# An antibody Fv against Campylobacter beta-lactamase

## The starting interface

The target is a Campylobacter beta-lactamase, possibly a single domain of it, and the binder is an antibody Fv.

Target sequence: MRAVSRGEWANAVQYFTAACYNYNDNEAGSCKELGVIYEYGKGGAGPQRVKKNDALSKQAYAQCCKKSGGLMRECCKKVGK

Starting design: VH: QVQLVQSGGGLVKPGGSLRLSCAASGFTVSDAYMSWIRQAPGKGLEWVSDISAYSGTTEYADFVKGRLTISRDNVKNSMYLHMNSLRVEDTAVYYCARFRTDSVVWGQGTLVTVSA VL: EIVMTQSPGTLSLSPGETATLSCRASQMVFSLLIAWYQQRRGQAPRLLIYGGSKRATDTPDRFRGSGSGTDFILTISRLEPEDFAVYYCQYDLTSGFTFGQGTKLEIK

Predicted complex (target, then binder):
């Protein structure tokens, strides 16, 4: 993802959120990336900073687990599944 | 022209069963995220169940688990809600809907009345 | 579990006025996943606003969605007679959709 490779974390979050909640596919990787970003926070103090947010992280991991049909175990473990 | 046409409602006694039907046209039902949403008389909207595009992963509201089952039939291009062990509190208009990011297509609603 | 709480329950206004309808989430939510629906009596709901602030097809520009975090607002400017209806906010949960309980906008 070009935004991530350039450290554009706020832009990356918008892309991953749209992709994660795309009703037309079962692509779960964007949900995982979104979960990771909010689990740890990214971008330091810069203008592309995304602060850690456990509520949003858990929501993203839950979607990851669901979209993967339970096959992405790293996501499912994050939400006790 | 995308359209959802519902059928199968009616009056049933507590403990009874019904099957609600939602026939789709203008799109393939298995390519879409489909939901059942209900509305008791004079009350708000309440999510019942959904079925995901392609994989067909299902989810159910806690109040309906074990009694209602969502399914789809790609030959008839239809979605169903199989309702068992019905209770008076299940009385509602049931809507089927196709959800997309920027649009929702609703069926016309089907009344289910559960009364002794 | 995420609960969406709408206020007020009923709002009484006249045509031409501006309505402000509130929707509060019980925890932080993705604003991109907030939607607003209009339901006129005897009809199926109609999507008005998606993505927190984007107008759906055929939604008049007097309807505006805003907010972030836990607090979301639907503003309806220059109320028309057809705008007197029930409005629901909605959040897209992994375990299904959560609707607010609705705000009834009625003519004074």
């Amino acid at each position: 993802m070009r935004a991530v490779s350039r450290g554009e974390w706020a832009n990356a979050v918008q892309y991953f959120t749209a992709a994660c909640y795309n009703y037309n596919d079962n692509e779960a990787g964007s949900c995982k990336e979104l979960g990771v970003i909010y689990e740890y926070g990214k971008g330091g103090a810069g203008p592309q900073r995304v602060k850690k947010n456990d509520a949003l992280s858990k929501q993203a991991y839950a979607q990851c687990c669901k979209k993967s049909g339970g096959l992405m175990r790293e996501c499912c473990k994050k939400v006790g599944k | 022209q995308v359209q959802l046409v519902q059928s199968g409602g009616g009056l049933v006694k507590p403990g009874g069963s019904l099957r609600l039907s939602c026939a789709a046209s203008g799109f393939t039902v298995s390519d879409a995220y489909m939901s059942w949403i209900r509305q008791a008389p004079g009350k708000g909207l309440e999510w019942v169940s959904d079925i995901s595009a392609y994989s067909g992963t299902t989810e159910y509201a806690d109040f309906v688990k074990g009694r209602l089952t969502i399914s789809r039939d790609n030959v008839k291009n239809s979605m169903y809600l199989h309702m068992n062990s019905l209770r008076v509190e299940d009385t509602a208009v049931y809507y089927c809907a196709r959800f997309r990011t920027d649009s929702v297509v609703w069926g016309q609603g089907t009344l289910v009345t559960v009364s002794a | 579990e995420i609960v969406m709480t709408q206020s007020p329950g009923t709002l009484s206004l006249s045509p031409g006025e501006t309505a402000t309808l509130s929707c509060r989430a019980s925890q932080m939510v993705f604003s991109l996943l907030i939607a607003w629906y209009q339901q006129r009596r005897g009809q199926a709901p109609r999507l008005l606003i998606y993505g927190g602030s984007k107008r759906a097809t055929d939604t008049p520009d007097r309807f505006r969605g805003s907010g972030s975090g836990t607090d979301f607002i639907l503003t309806i400017s220059r109320l028309e007679p057809e705008d007197f209806a029930v409005y629901y906010c909605q959040y897209d949960l992994t375990s299904g959709f959560t609707f607010g309980q609705g705000t009834k906008l009625e003519i004074k």

All structures and outcomes described here are computed predictions, and none is an experimental measurement. Numbering runs sequentially along each chain. Binder residues are marked heavy or light, and all others belong to the target.

The light chain covers a helical surface. Light F30 lies against T17, Y21, L34, Y38 and L56, with light L32 and L33 alongside, while light Y91 and the backbone of light M28 hydrogen-bond to Q59. The heavy chain faces the loop from Y23 to N26. Both chains meet at Y23, which touches heavy Y33, heavy F99, light D92 and light F97, and at K66, whose partners include heavy D50 and light T94.

Each mutant is compared with its parent, the best design up to that point.

## The CDR3 loops at Y23, N24 and Q59

The first mutation is R to E at heavy position 100, where the arginine only grazes Y23 and N24. The modelled interface improves, and the mutant becomes the parent. Heavy E100 hydrogen-bonds to N24, whose amide is probably better served by a shorter acceptor side chain. The gain comes despite the loss of the heavy D50 salt bridge to K66 and the heavy A53 backbone bond to N26.

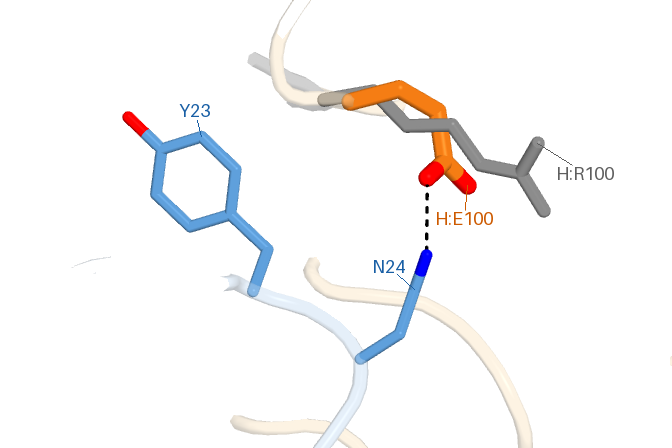
R to E at heavy position 100 beside Y23 and N24, with the old side chain gray, the new one orange and target residues blue. Here and below, any dashes link polar atoms that lie close in one sampled model; some don't hold up in repeat predictions, and the text doesn't count them.

Heavy F99 rests against Y23. With F to Q at this position, the modelled interface is essentially unchanged, and the parent stays. Glutamine makes only marginal contact, which suggests that Y23 has enough other partners to spare this ring.

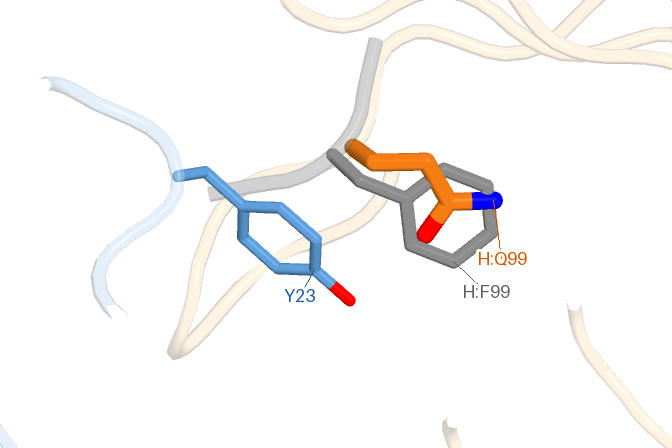
F to Q at heavy position 99, shown with Y23.

Y to G at light position 91 removes a side chain that both lies against Q59 and hydrogen-bonds to it. The modelled interface deteriorates sharply, and the mutation is dropped. The mutant cannot be placed on the target with confidence, so its contacts are unknown. Losing the ring and hydroxyl may remove an anchor, and glycine may also loosen the loop.

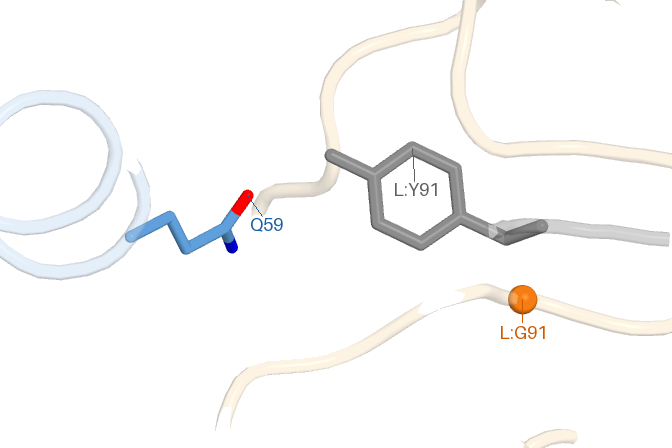
Y to G at light position 91, shown with Q59.

## CDR-H2 and CDR-L3 along the target loop

Heavy Y54 only brushes N24 in the parent. Changing Y to F at this position leaves the modelled interface about level, and tyrosine is retained. The new ring is just as loosely engaged, so the hydroxyl appears to contribute little.

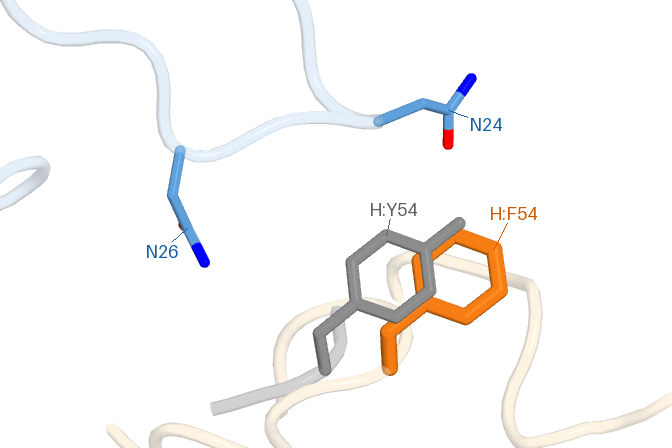
Y to F at heavy position 54, with N24 and N26.

Its neighbour, heavy S55, now has only a faint contact with N26. On mutation of S to R at position 55, the modelled interface improves, giving a new parent. The arginine lies along N26 and hydrogen-bonds to the backbone of K67, while light L32 gains contact with A18. Length is the likely advantage, since arginine can deliver a donor to a carbonyl beyond the reach of serine.

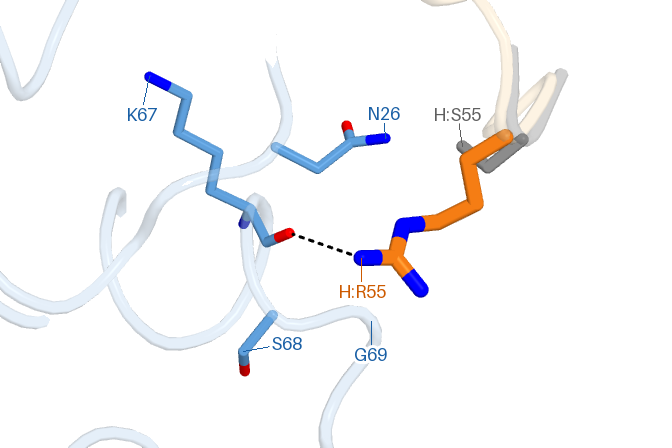
S to R at heavy position 55, with N26, K67, S68 and G69.

D to R at light position 92 replaces a residue that touches Y23 and hydrogen-bonds to it. The modelled interface improves, and the mutation is carried forward. Light R92 itself hardly meets Y23, but the salt bridge from heavy D50 to K66 returns and the framework residue light I2 comes against Q59. The benefit may be indirect, as the arginine's own contacts do not explain it.

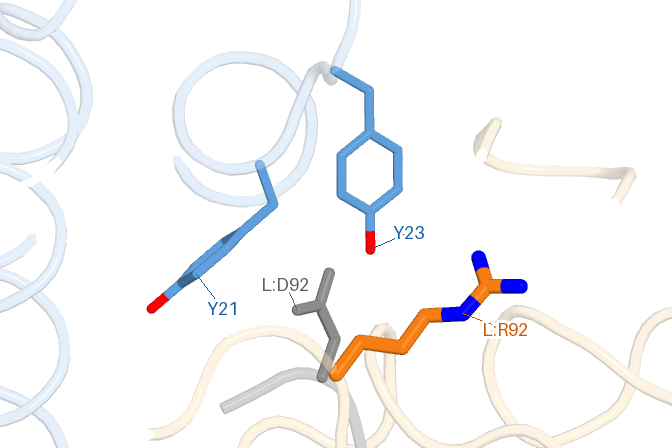
D to R at light position 92, with Y21 and Y23.

## The helical surface and K66

Light L32 sits against T17 and A18. With L to H at this position, the modelled interface deteriorates, so leucine stays. Histidine keeps T17 but loses A18. A flat, polar ring probably fits these small helix residues less well than an aliphatic chain.

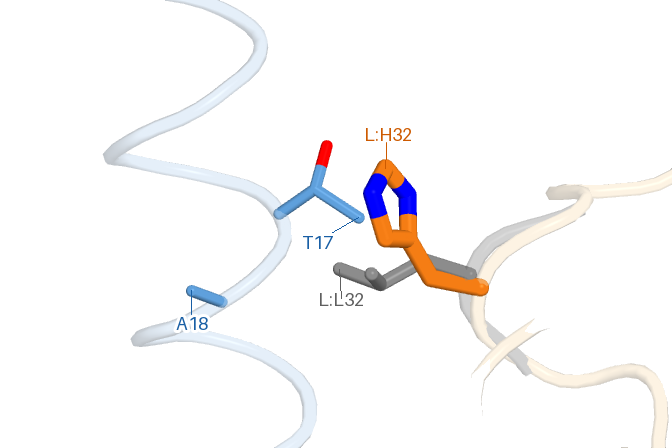
L to H at light position 32, with T17 and A18.

Y to R at light position 91 exchanges the aromatic hydrogen-bonding partner of Q59 for a charged one. A large deterioration of the modelled interface follows, and the parent is kept. Arginine scarcely reaches Q59, and light M28 loses contact with L56. Together with the glycine mutant, this suggests that the site depends on the shape of tyrosine and the placement of its hydroxyl.

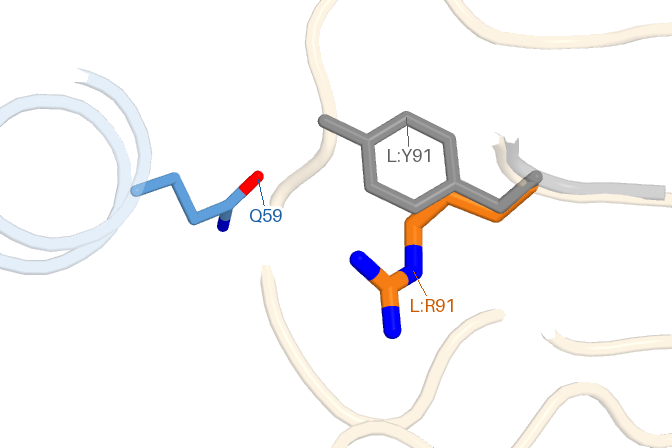
Y to R at light position 91, shown with Q59.

Heavy D50 forms a salt bridge with K66 in this parent. When D is changed to G at position 50, the modelled interface deteriorates, and the mutant is set aside. Glycine has no lasting contact with the target, and heavy Y33 loses its hydrogen bond to K66. Heavy E59 takes up a salt bridge to the lysine, apparently without making good the loss.

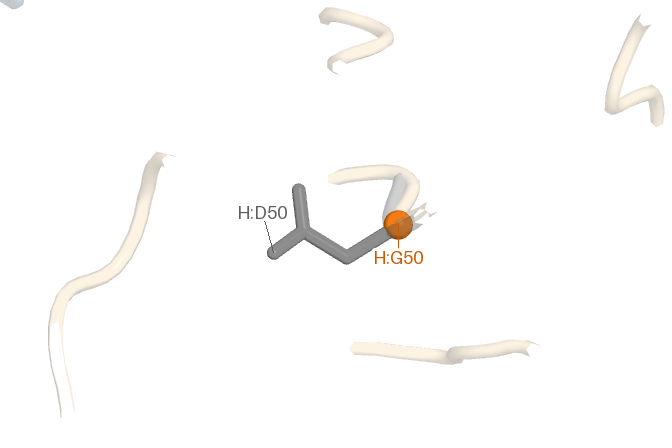
D to G at heavy position 50, with the old binder laid onto the new pose and no target residue close enough to draw.

L to F at light position 33 enlarges a side chain that lies against Y21. The modelled interface holds steady, and the mutation is not adopted. Phenylalanine keeps the Y21 contact, and light L93 gains one with Q59. Either hydrophobic side chain seems adequate here.

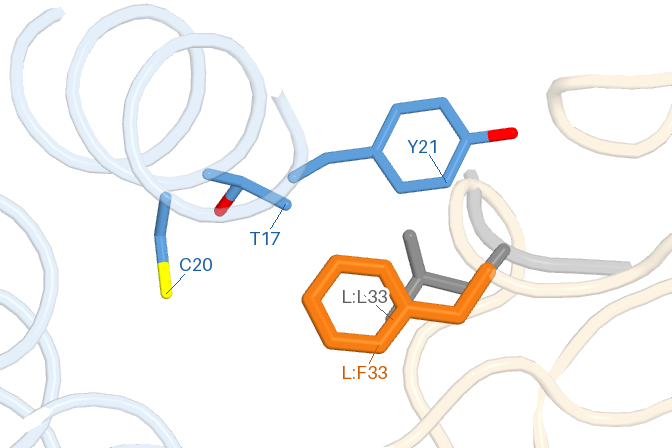
L to F at light position 33, with T17, C20 and Y21.

## The heavy chain around N24

Heavy E100 hydrogen-bonds to N24, and E to D at this position shortens it by one methylene. There is no appreciable change in the modelled interface, so glutamate remains. Aspartate makes the same bond, implying that the carboxylate matters more than its exact reach.

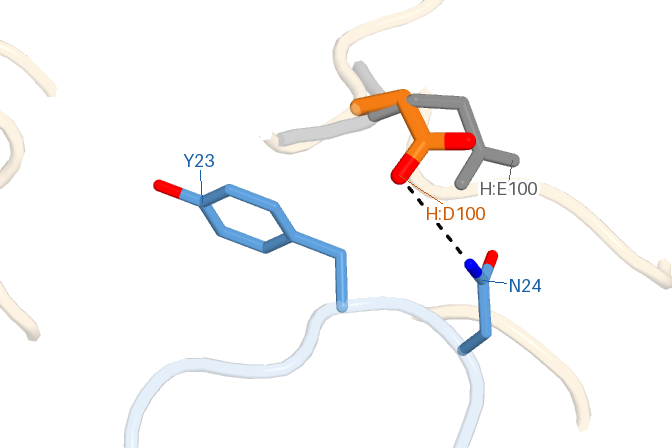
E to D at heavy position 100, with Y23 and N24.

Y to R at heavy position 54 replaces a ring that skims N24 and N26. The modelled interface improves greatly, and this mutant becomes the parent. Heavy R54 hydrogen-bonds to the backbone of N24. Elsewhere, heavy F99 regains contact with Y23, and light R92 settles against Y21 and bonds to its backbone, although heavy Y33 and D50 lose their polar links to K66. A flexible donor probably engages the loop as neither aromatic residue does, and the wider changes suggest a small shift of the whole Fv.

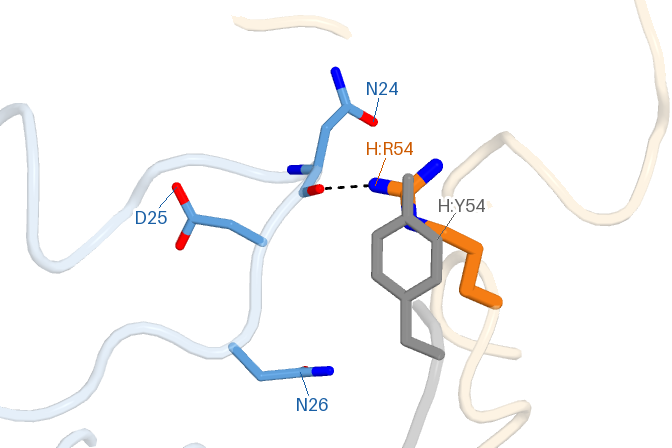
Y to R at heavy position 54, with N24, D25 and N26.

## The CDR1 loops

Light F30 contacts T17, Y21, L34, Y38 and L56. With F to T at this position, the modelled interface deteriorates severely, and phenylalanine is kept. Threonine retains only slight contact with T17 and L56, light M28 leaves L56, and light R92 leaves Y21. New contacts form from heavy R55 to D25, heavy T57 to K66 and light T94 to Y23. They do not compensate, most likely because a small polar residue leaves a largely hydrophobic pocket unfilled.

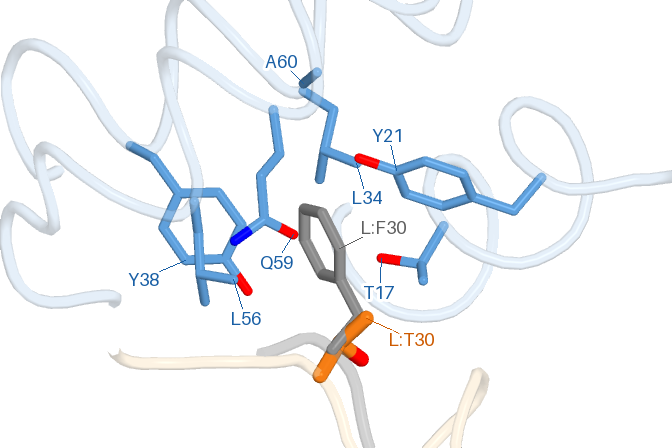
F to T at light position 30, with T17, Y21, L34, Y38, L56, Q59 and A60.

Y to L at heavy position 33 alters a residue that rests against Y23. The result is a marked deterioration of the modelled interface, and the parent stands. Leucine still touches Y23, but light F97 no longer does, and light R92 stops lying against Y21. The tyrosine may therefore help organize the surrounding contacts across both chains.

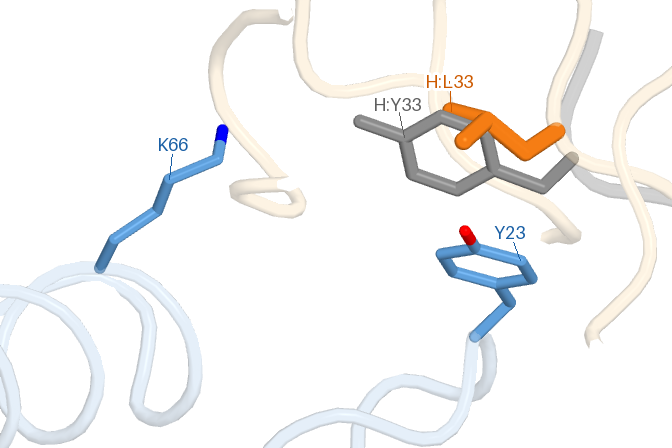
Y to L at heavy position 33, with Y23 and K66.

In this parent, light L32 touches T17 alone. On changing L to F at position 32, the modelled interface deteriorates strongly, and the mutation is discarded. Phenylalanine reaches both T17 and A18, heavy D50 bridges to K66, and light T94 meets Q63. However, light F30 loses T17, light M28 loses L56, and light R92 loses its bond to the Y21 backbone. As with histidine, a rigid ring seems ill suited, here perhaps because it displaces its neighbours.

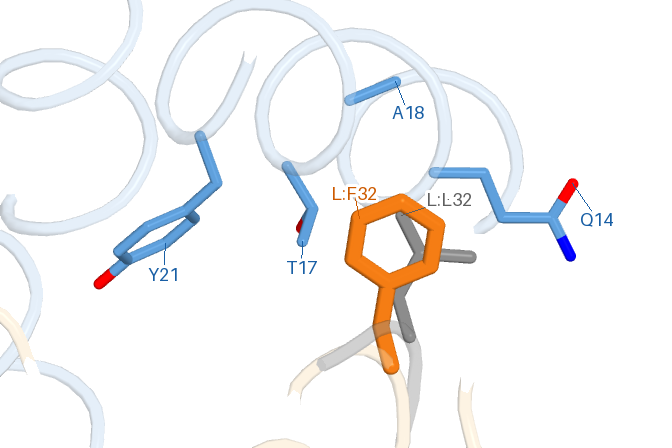
L to F at light position 32, with Q14, T17, A18 and Y21.

L to M at light position 32 puts an unbranched chain in place of the same T17 contact. The modelled interface is much as before, and leucine is retained. Methionine extends over Q14, T17 and A18 without a clear benefit. The position appears to accept flexible nonpolar chains more readily than rings.

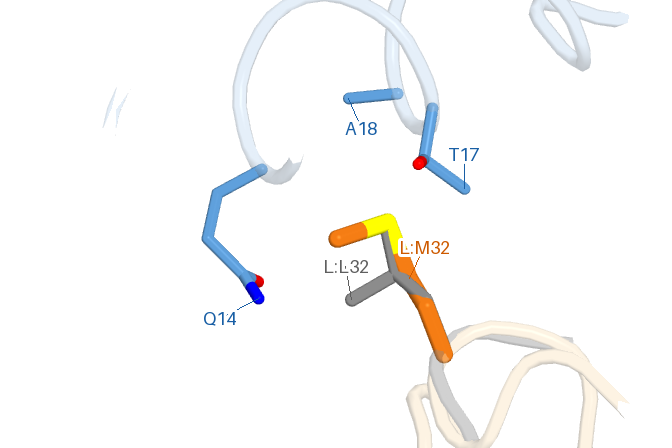
L to M at light position 32, with Q14, T17 and A18.

## The resulting design and the target's preferences

The best design overall carries Y to R at heavy position 54, S to R at heavy 55, R to E at heavy 100 and D to R at light 92. Its modelled interface is far better than that of the starting design and is predicted with confidence.

Final design: VH: QVQLVQSGGGLVKPGGSLRLSCAASGFTVSDAYMSWIRQAPGKGLEWVSDISARRGTTEYADFVKGRLTISRDNVKNSMYLHMNSLRVEDTAVYYCARFETDSVVWGQGTLVTVSA VL: EIVMTQSPGTLSLSPGETATLSCRASQMVFSLLIAWYQQRRGQAPRLLIYGGSKRATDTPDRFRGSGSGTDFILTISRLEPEDFAVYYCQYRLTSGFTFGQGTKLEIK

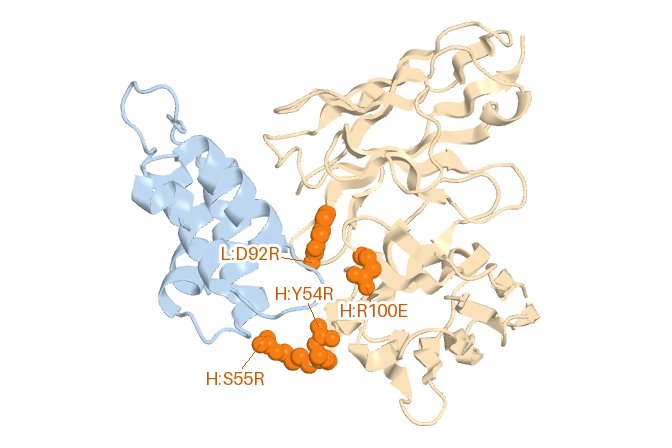
The whole final complex, with the target pale blue, the binder pale orange and side chains that differ from the start as orange spheres.

The predictions favor three aromatic anchors: light F30 in the pocket between the target's helices, light Y91 at Q59 and heavy Y33 at Y23. Around them, they favor long hydrogen-bond donors that reach the target backbone, namely arginine at heavy 54 for N24, heavy 55 for K67 and light 92 for Y21. A carboxylate of either length suits heavy 100, facing N24. Aspartate is preferred to glycine at heavy 50, although its salt bridge to K66 comes and goes and is absent from the final model.

There is some latitude at heavy 99, which tolerates glutamine, and at light 33, which accepts leucine or phenylalanine. Light 32 is best kept flexible and nonpolar, as leucine or methionine. The predictions argue against placing a ring there, and against giving up any of the aromatic anchors, even when new contacts appear elsewhere.